# Mutations in a minibinder against salmonid Zgc:92606

Target, Zgc:92606 from Salmonidae: MDSQYQRSVPLEVRRAEGERVRAKHPDKIPIIVERAARSRAPDLDKKKYLVPSDLTVGQLCFLIRQRVSMRPEEALFFFVNNSLPPSSSPLSAVYEEHHEEDLFLYMTYSNESVYGA

Starting binder: GDKDLVKLYIDELTEILLHAELNLVIKERVEYEGNTYSVYMVFRGNRIHLAIINLNTLRIYVYLFEKIDGKVKVEKLAEDEEGFDGEFEVIR

This is the structural model for those sequences.
């Protein structure tokens, strides 16, 4: 499923930006974080993130929850390639396995544990 | 500098799009005024995307060309040190 970012420009232009960002910030992972289309979770005002390569999925999720302004009892799930990555995984490992051709890692969040629901 | 090179590409691509609608991707490496540039030109019918990166400074310039009713409209999508579609949130 194409993200809003992927719909904005052709792959070759997105790859040029990805190559530039990776060259400029070699110690960071570039990530696009978007809300799942049918989720009732609040939107994020920022979707483009540069994160330390050793940050874990769980740590990123914690930071995104703070920005989404959700109550503590409300669940939020993060997906990469329609699957829930382990919370202990460093983002560098997730990036190496799942980055797209434009050199960005794409993550989707939802209030439900089933992607696309 | 960078913007002089960008203007040369904008003028050339505007002229091309006025007279033809192509479907191809061109990538070039260009030396200009002491800098090396990577240039992407993505032709998709009535649209062209131009991306120019100064490989020495990592500055980027992205433009969308669109032909509507025989006229070419040029829209700036990114310039200088900022990528397109907003700024990154940097996490420490």
């Amino acid at each position: 499923m194409d993200s809003q970012y992927q719909r904005s420009v052709p792959l070759e232009v997105r790859r040029a930006e990805g190559e530039r960002v990776r060259a400029k910030h070699p110690d960071k992972i570039p990530i696009i974080v978007e809300r799942a289309a049918r989720s009732r979770a609040p939107d994020l005002d920022k979707k483009k993130y540069l994160v330390p390569s050793d940050l874990t999925v769980g740590q990123l999720c914690f930071l995104i929850r703070q920005r989404v302004s959700m109550r503590p009892e409300e669940a939020l799930f993060f997906f990469v390639n329609n699957s829930l990555p382990p919370s202990s995984s460093p983002l560098s490992a997730v990036y190496e396995e799942h980055h797209e051709e434009d050199l960005f890692l794409y993550m989707t969040y939802s209030n439900e544990s089933v992607y696309g629901a | 500098g960078d913007k002089d090179l960008v203007k040369l590409y904008i003028d050339e691509l505007t002229e091309i799009l006025l007279h033809a609608e192509l479907n191809l991707v061109i990538k070039e490496r260009v030396e200009y005024e002491g800098n090396t540039y990577s240039v992407y030109m993505v032709f998709r019918g009535n649209r062209i995307h131009l991306a120019i990166i100064n490989l020495n400074t990592l500055r980027i310039y992205v433009y969308l060309f669109e032909k509507i009713d025989g006229k070419v409209k040029v829209e700036k999508l990114a310039e200088d040190e900022e990528g397109f579609d907003g700024e990154f949130e940097v996490i420490r």

All structures were predicted, and each outcome came from comparing computed interfaces rather than from measurement.

## H49W and E89I

On binder strand 3, His49 lay against target Pro10, while Glu89 in the C-terminal loop formed a salt bridge with target Arg67. Together, H49W and E89I were predicted to be advantageous, and this mutant became the parent. Trp49 added a hydrogen bond to the target's Ser8 backbone. Ile89 retained backbone pairing with target Lys48 and Leu50 and rested on Lys46, Tyr49 and Arg67. Either gain could have helped.

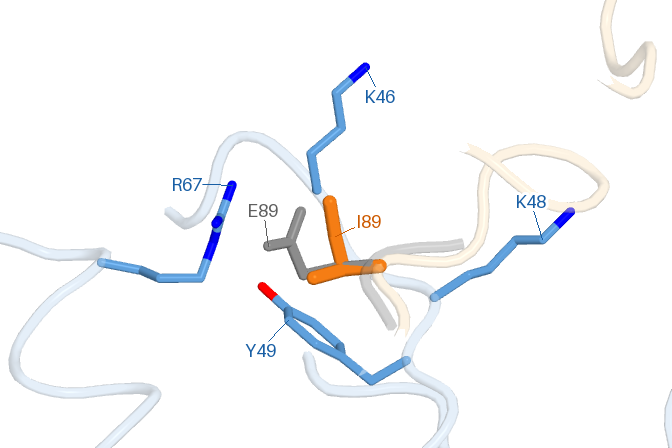
E89I, with the old side chain gray, the new one orange, and target Lys46, Lys48, Tyr49 and Arg67 blue. These views use one predicted model apiece and draw its polar contacts as dashes; some don't hold up in repeat predictions, and the text doesn't count them.

## W49F and I91Y

Binder Trp49 bonded to target Ser8, and loop residue Ile91 touched target Val51, Pro52 and Leu63. The mutations were predicted to destabilize the complex. Phe49, lacking the indole NH, lost the hydrogen bond, and Tyr91 exchanged target Pro52 for Tyr49, perhaps a poorer fit.

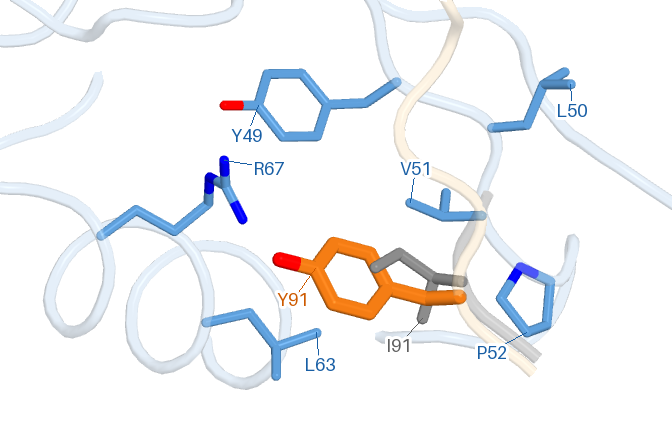
I91Y among target Tyr49, Val51, Pro52 and Leu63.

## L58Y and D80Y

Leu58 on binder strand 4 sat against target Arg20, Ala23 and Lys24, and loop residue Asp80 paired with the same arginine and lysine. Tyrosines here were predicted to be severely damaging. No reliable pose emerged, so crowding of the target helix and lost charge pairing are only possible explanations.

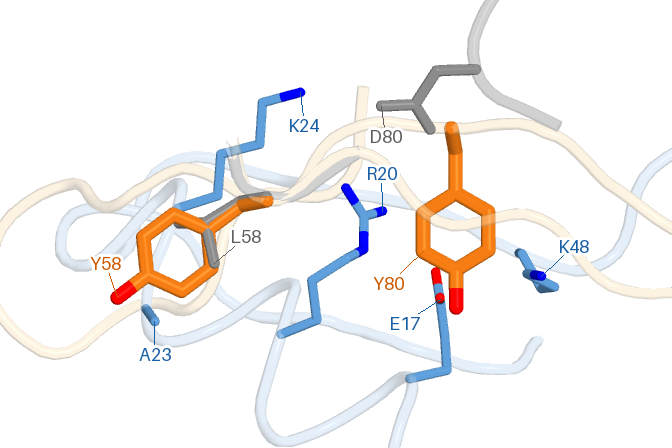
L58Y and D80Y laid onto the parent's pose, near target Arg20, Ala23 and Lys24.

## I60A, D80L and I91M

Binder Ile60, on strand 4, contacted target Glu17 and Arg20. It changed along with the salt-bridging Asp80 and with Ile91, beside target Val51. The combination was predicted to destabilize the complex greatly, and the binder could not be placed with confidence. Reduced packing and lost charge may both have contributed.

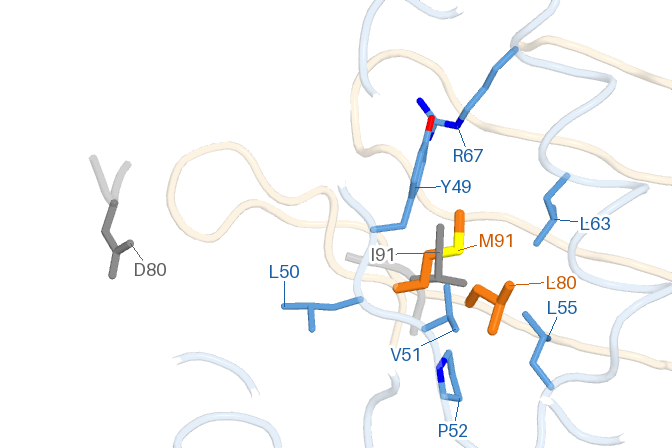
The mutant carrying I91M and D80L, with target Val51, Pro52 and Leu63.

## I60N and I89R

These binder isoleucines lay against target Glu17 and Tyr49, respectively. Their replacement was predicted to be highly damaging. The pose was uncertain, but asparagine plausibly gave up nonpolar packing, and arginine would have faced the target's positive Lys46 and Arg67.

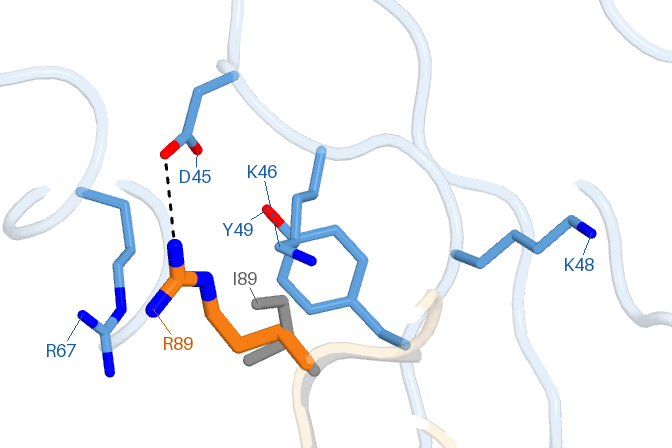
I89R near target Lys46, Lys48, Tyr49 and Arg67.

## V42A and E87L

Val42 on binder strand 2 touched target Pro10, while loop residue Glu87 grazed target Lys48. The prediction was strong destabilization. Ala42 still reached the proline and Leu87 leaned on the lysine, but binder Trp49 lost its hydrogen bond and binder Asp85 its salt bridge to target Lys24. The cost may have been indirect.

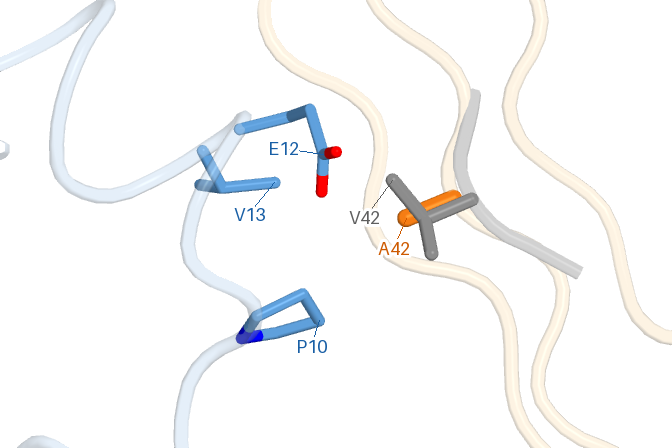
V42A beside target Pro10, Glu12 and Val13.

## F84K and I89D

In the binder's loop, Phe84 had no lasting target contact, whereas Ile89 lay on target Lys46, Tyr49 and Arg67. The mutations were predicted to be tolerated, with essentially no change, and the parent was kept. Asp89 preserved the backbone pairing and formed a salt bridge with target Arg67, possibly offsetting lost packing.

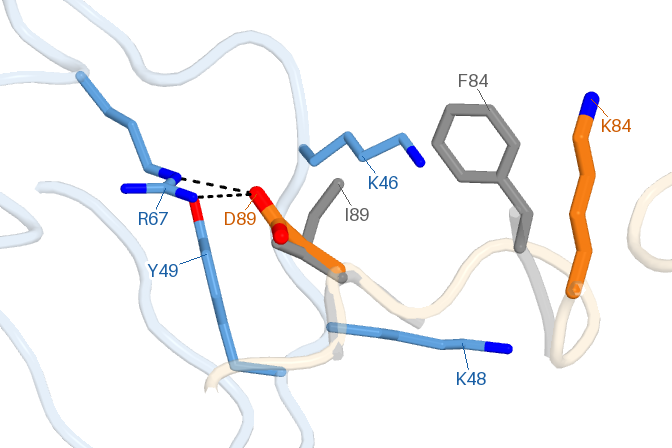
The F84K and I89D mutant, with target Lys46, Tyr49 and Arg67.

## Y40S, R44W and G86K

On binder strand 2, Tyr40 touched target Ala16 and Arg44 brushed target Glu12; the backbone of loop residue Gly86 bonded to target Lys48. This mutant was predicted to destabilize the complex. Ser40 and Trp44 made no steady contacts, and Lys86 lost the bond, only skimming target Lys46. Any of these losses could have mattered.

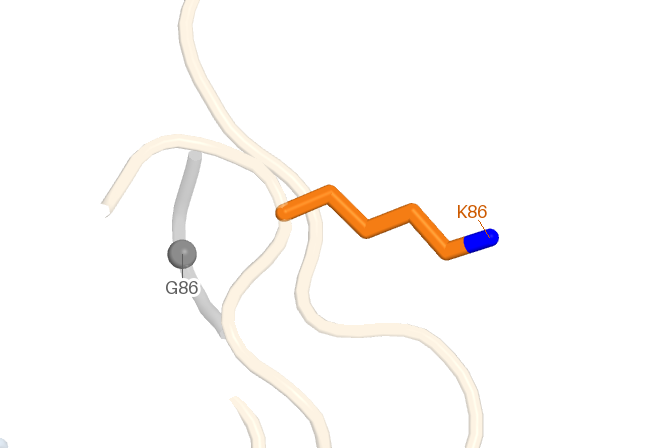
G86K, with the parent laid onto the new pose and no target residue close enough to draw.

## I53T and D85E

Ile53 on binder strand 3 covered target Ala16 and Arg20, and loop residue Asp85 engaged target Arg20, Lys24 and His25. The pair of mutations was predicted to be damaging. Thr53 lost the alanine contact, while Glu85 kept the salt bridges but no longer lay against the lysine, suggesting looser packing.

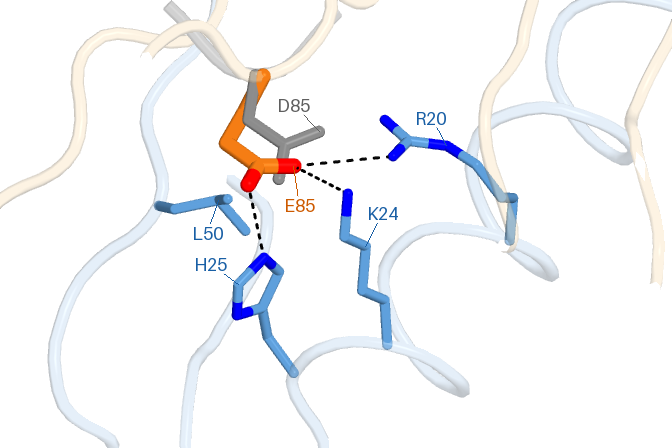
D85E with target Arg20, Lys24 and His25.

## Y40V, V62I and F84Q

Binder Tyr40 rested on target Ala16, Val62 on strand 4 scarcely reached target Val13, and Phe84 had no steady partner. The mutations were predicted to stabilize the complex and were carried forward. Val40 now met target Glu12, Ile62 fitted against target Val13 and Glu17, and Gln84 grazed target Lys24. Isoleucine's extra carbon may have filled a gap, though its effect was not isolated.

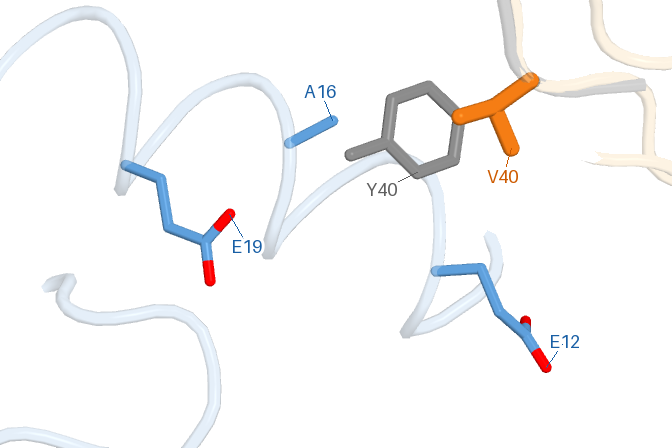
Y40V beside target Glu12, Ala16 and Glu19.

## L77E and D80A

In the binder's loop, Leu77 lightly touched target Val9, and Asp80 paired with target Arg20 and Lys24. Changing both was predicted to be damaging. Glu77 found no partner and Ala80 could not form the salt bridges, which may have mattered in this parent.

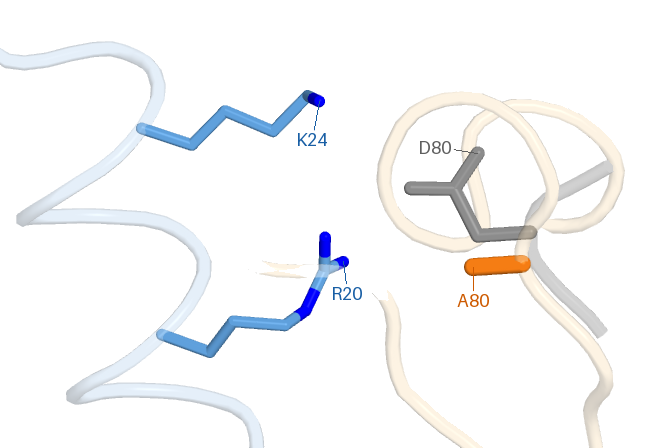
D80A near target Arg20 and Lys24.

## L58I and V90I

Binder Leu58 contacted target Ala23 and Lys24 and bonded through its backbone to Arg20; loop residue Val90 touched target Lys28 and Leu50. These mutations were predicted to destabilize the complex severely. Ile58 kept only packing against the arginine, and Ile90 lost target Lys28. Branching nearer the backbone may have shortened position 58's reach.

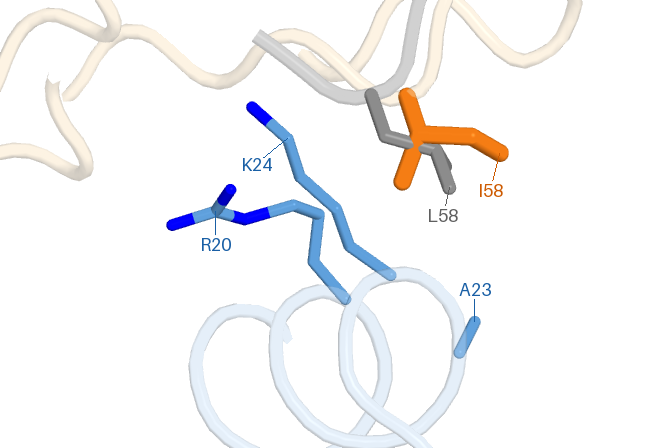
L58I against target Arg20, Ala23 and Lys24.

## E87G and R92H

Binder Glu87 formed a salt bridge with target Lys46, and terminal Arg92 brushed target Lys28 and Pro52. The mutations were predicted to be highly advantageous, giving a new parent. Neither new residue made much contact, and binder Asp80 lost its salt bridges. However, binder Asp85, Gly86 and Phe88 regained contacts with target Lys24, Lys48 and Pro30, respectively. Glycine may have let the loop settle, and histidine may have eased repulsion near target Lys28.

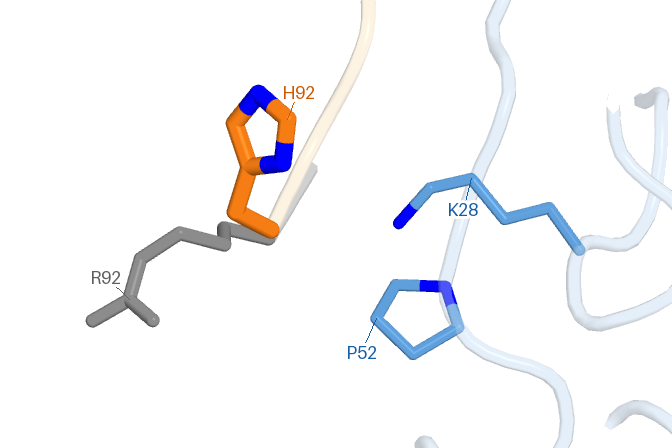
R92H beside target Lys28 and Pro52.

## V42M and I60R

Binder Val42 lay on target Pro10, and Ile60 on target Glu17 and Arg20. Lengthening both was predicted to be very damaging and left no dependable pose. The longer side chains may not have fitted between sheet and helix.

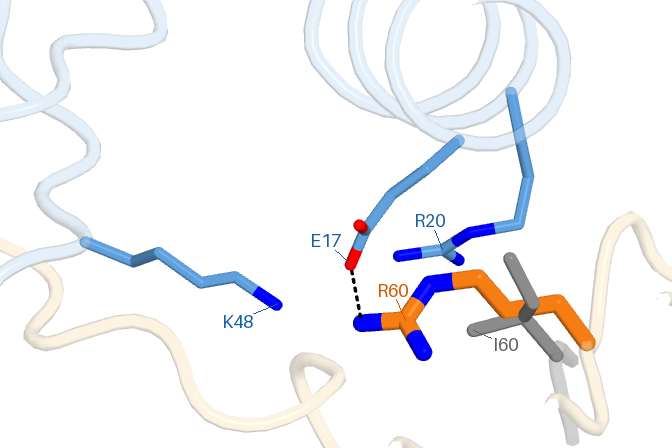
I60R near target Glu17, Arg20 and Lys48.

## G86W and H92Y

Binder Gly86 bonded to target Lys48, while His92 made glancing contact with target Lys28 and Pro52. A large destabilization was predicted. Without a trustworthy pose the cause was unclear, though the loop may need glycine's compactness at position 86.

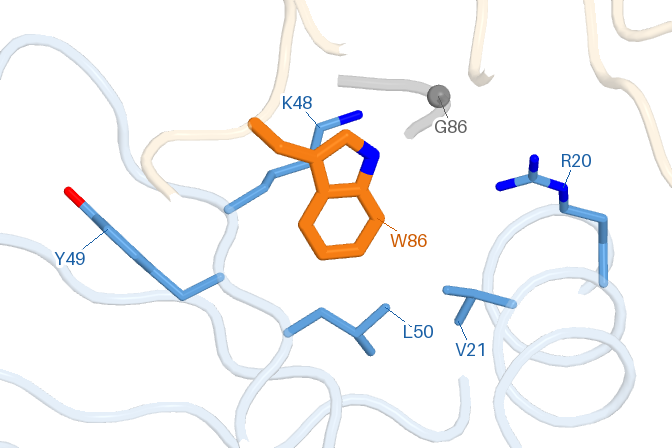
G86W laid onto the parent's pose, near target Val21, Lys48 and Leu50.

## I60M, I68V and I89D

Binder Ile60 touched target Glu17 and Arg20, Ile68 on the same strand had no steady contact, and Ile89 met target Lys46 and Tyr49. Together the mutations were predicted to be severely damaging. Met60 kept its partners and Asp89 paired with target Arg67, so the contacts explained little. The earlier tolerance of I89D cast suspicion on the other mutations, although the parent had since changed.

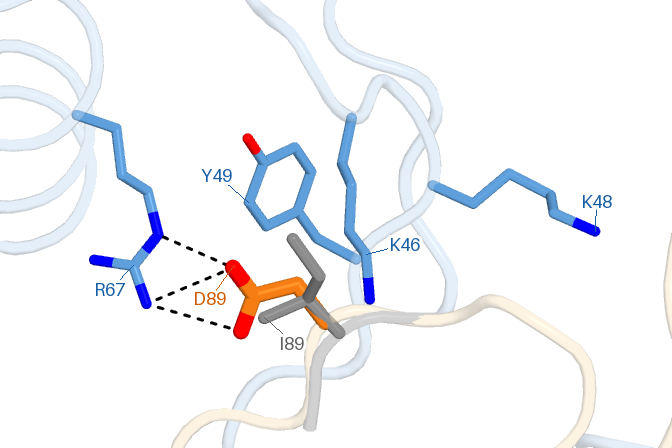
I89D among target Lys46, Lys48, Tyr49 and Arg67.

## G86E and I91D

Binder Gly86 bonded to target Lys48, and Ile91 nestled against target Val51 and Pro52. Acidic replacements were predicted to destabilize the complex greatly. Glu86 lost the bond. Asp91 retained its backbone bonds but put a charge among the target's nonpolar Val51, Pro52 and Leu63, probably at a cost in shed water.

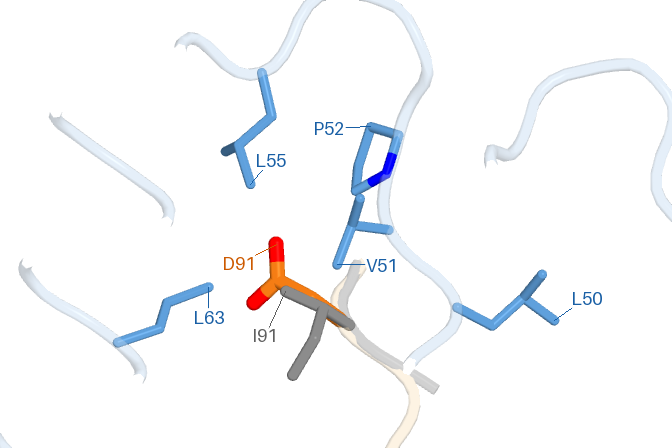
I91D beside target Val51, Pro52 and Leu63.

## D85Q and F88L

Binder Asp85 paired with target Arg20 and Lys24, while Phe88 sat among target residues including Val21, Pro30, Leu50 and Phe104. The mutations were predicted to be highly damaging. The pose shifted, taking Gln85 to target Arg67 and Leu88 to target Tyr49 and Leu63. Losing charge and ring together probably unseated the loop.

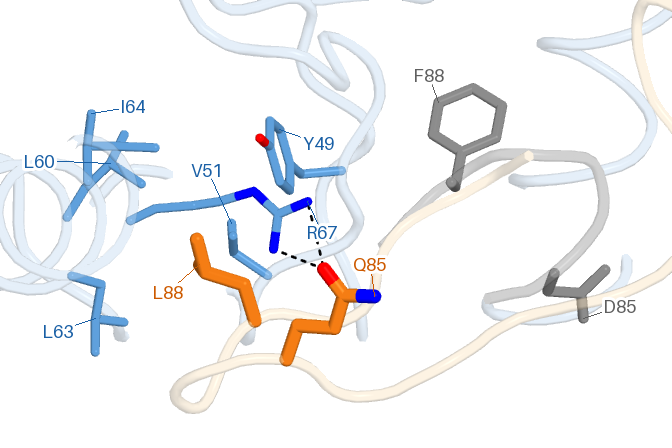
D85Q and F88L near target Tyr49, Leu63 and Arg67, with the parent laid onto the new pose.

## The design with Y40V, H49W, V62I, F84Q, E87G, E89I and R92H

The best design was the parent established by E87G and R92H, predicted to form a far more stable complex than the starting binder.

Final sequence: GDKDLVKLYIDELTEILLHAELNLVIKERVEYEGNTYSVVMVFRGNRIWLAIINLNTLRIYIYLFEKIDGKVKVEKLAEDEEGQDGGFIVIH

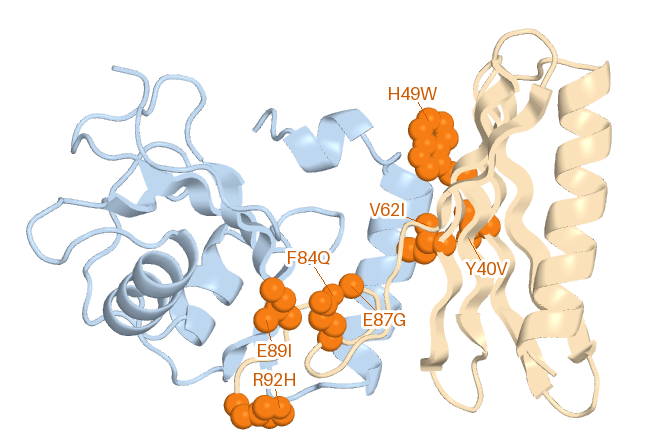
The final complex, with the target pale blue, the binder pale orange and the mutated side chains as orange spheres.

The predictions favored a nonpolar sheet face against the target's N-terminal helical region: binder Val40, Val42, Ile53, Leu58, Ile60 and Ile62, with Trp49 donating a hydrogen bond. In the binder's loop they favored acidic Asp85 beside target Arg20 and Lys24, glycines at 86 and 87, aromatic Phe88 in the hydrophobic pocket, and backbone pairing through Ile89 and Ile91. Position 89 also accepted aspartate in one setting.

Because mutations came in groups, individual preferences remain inferences. The predictions argued against shrinking, lengthening or polarizing binder Ile60, reshaping Leu58, adding a side chain at 86, placing charge or bulk at 91, and giving up Asp85 and Phe88 together.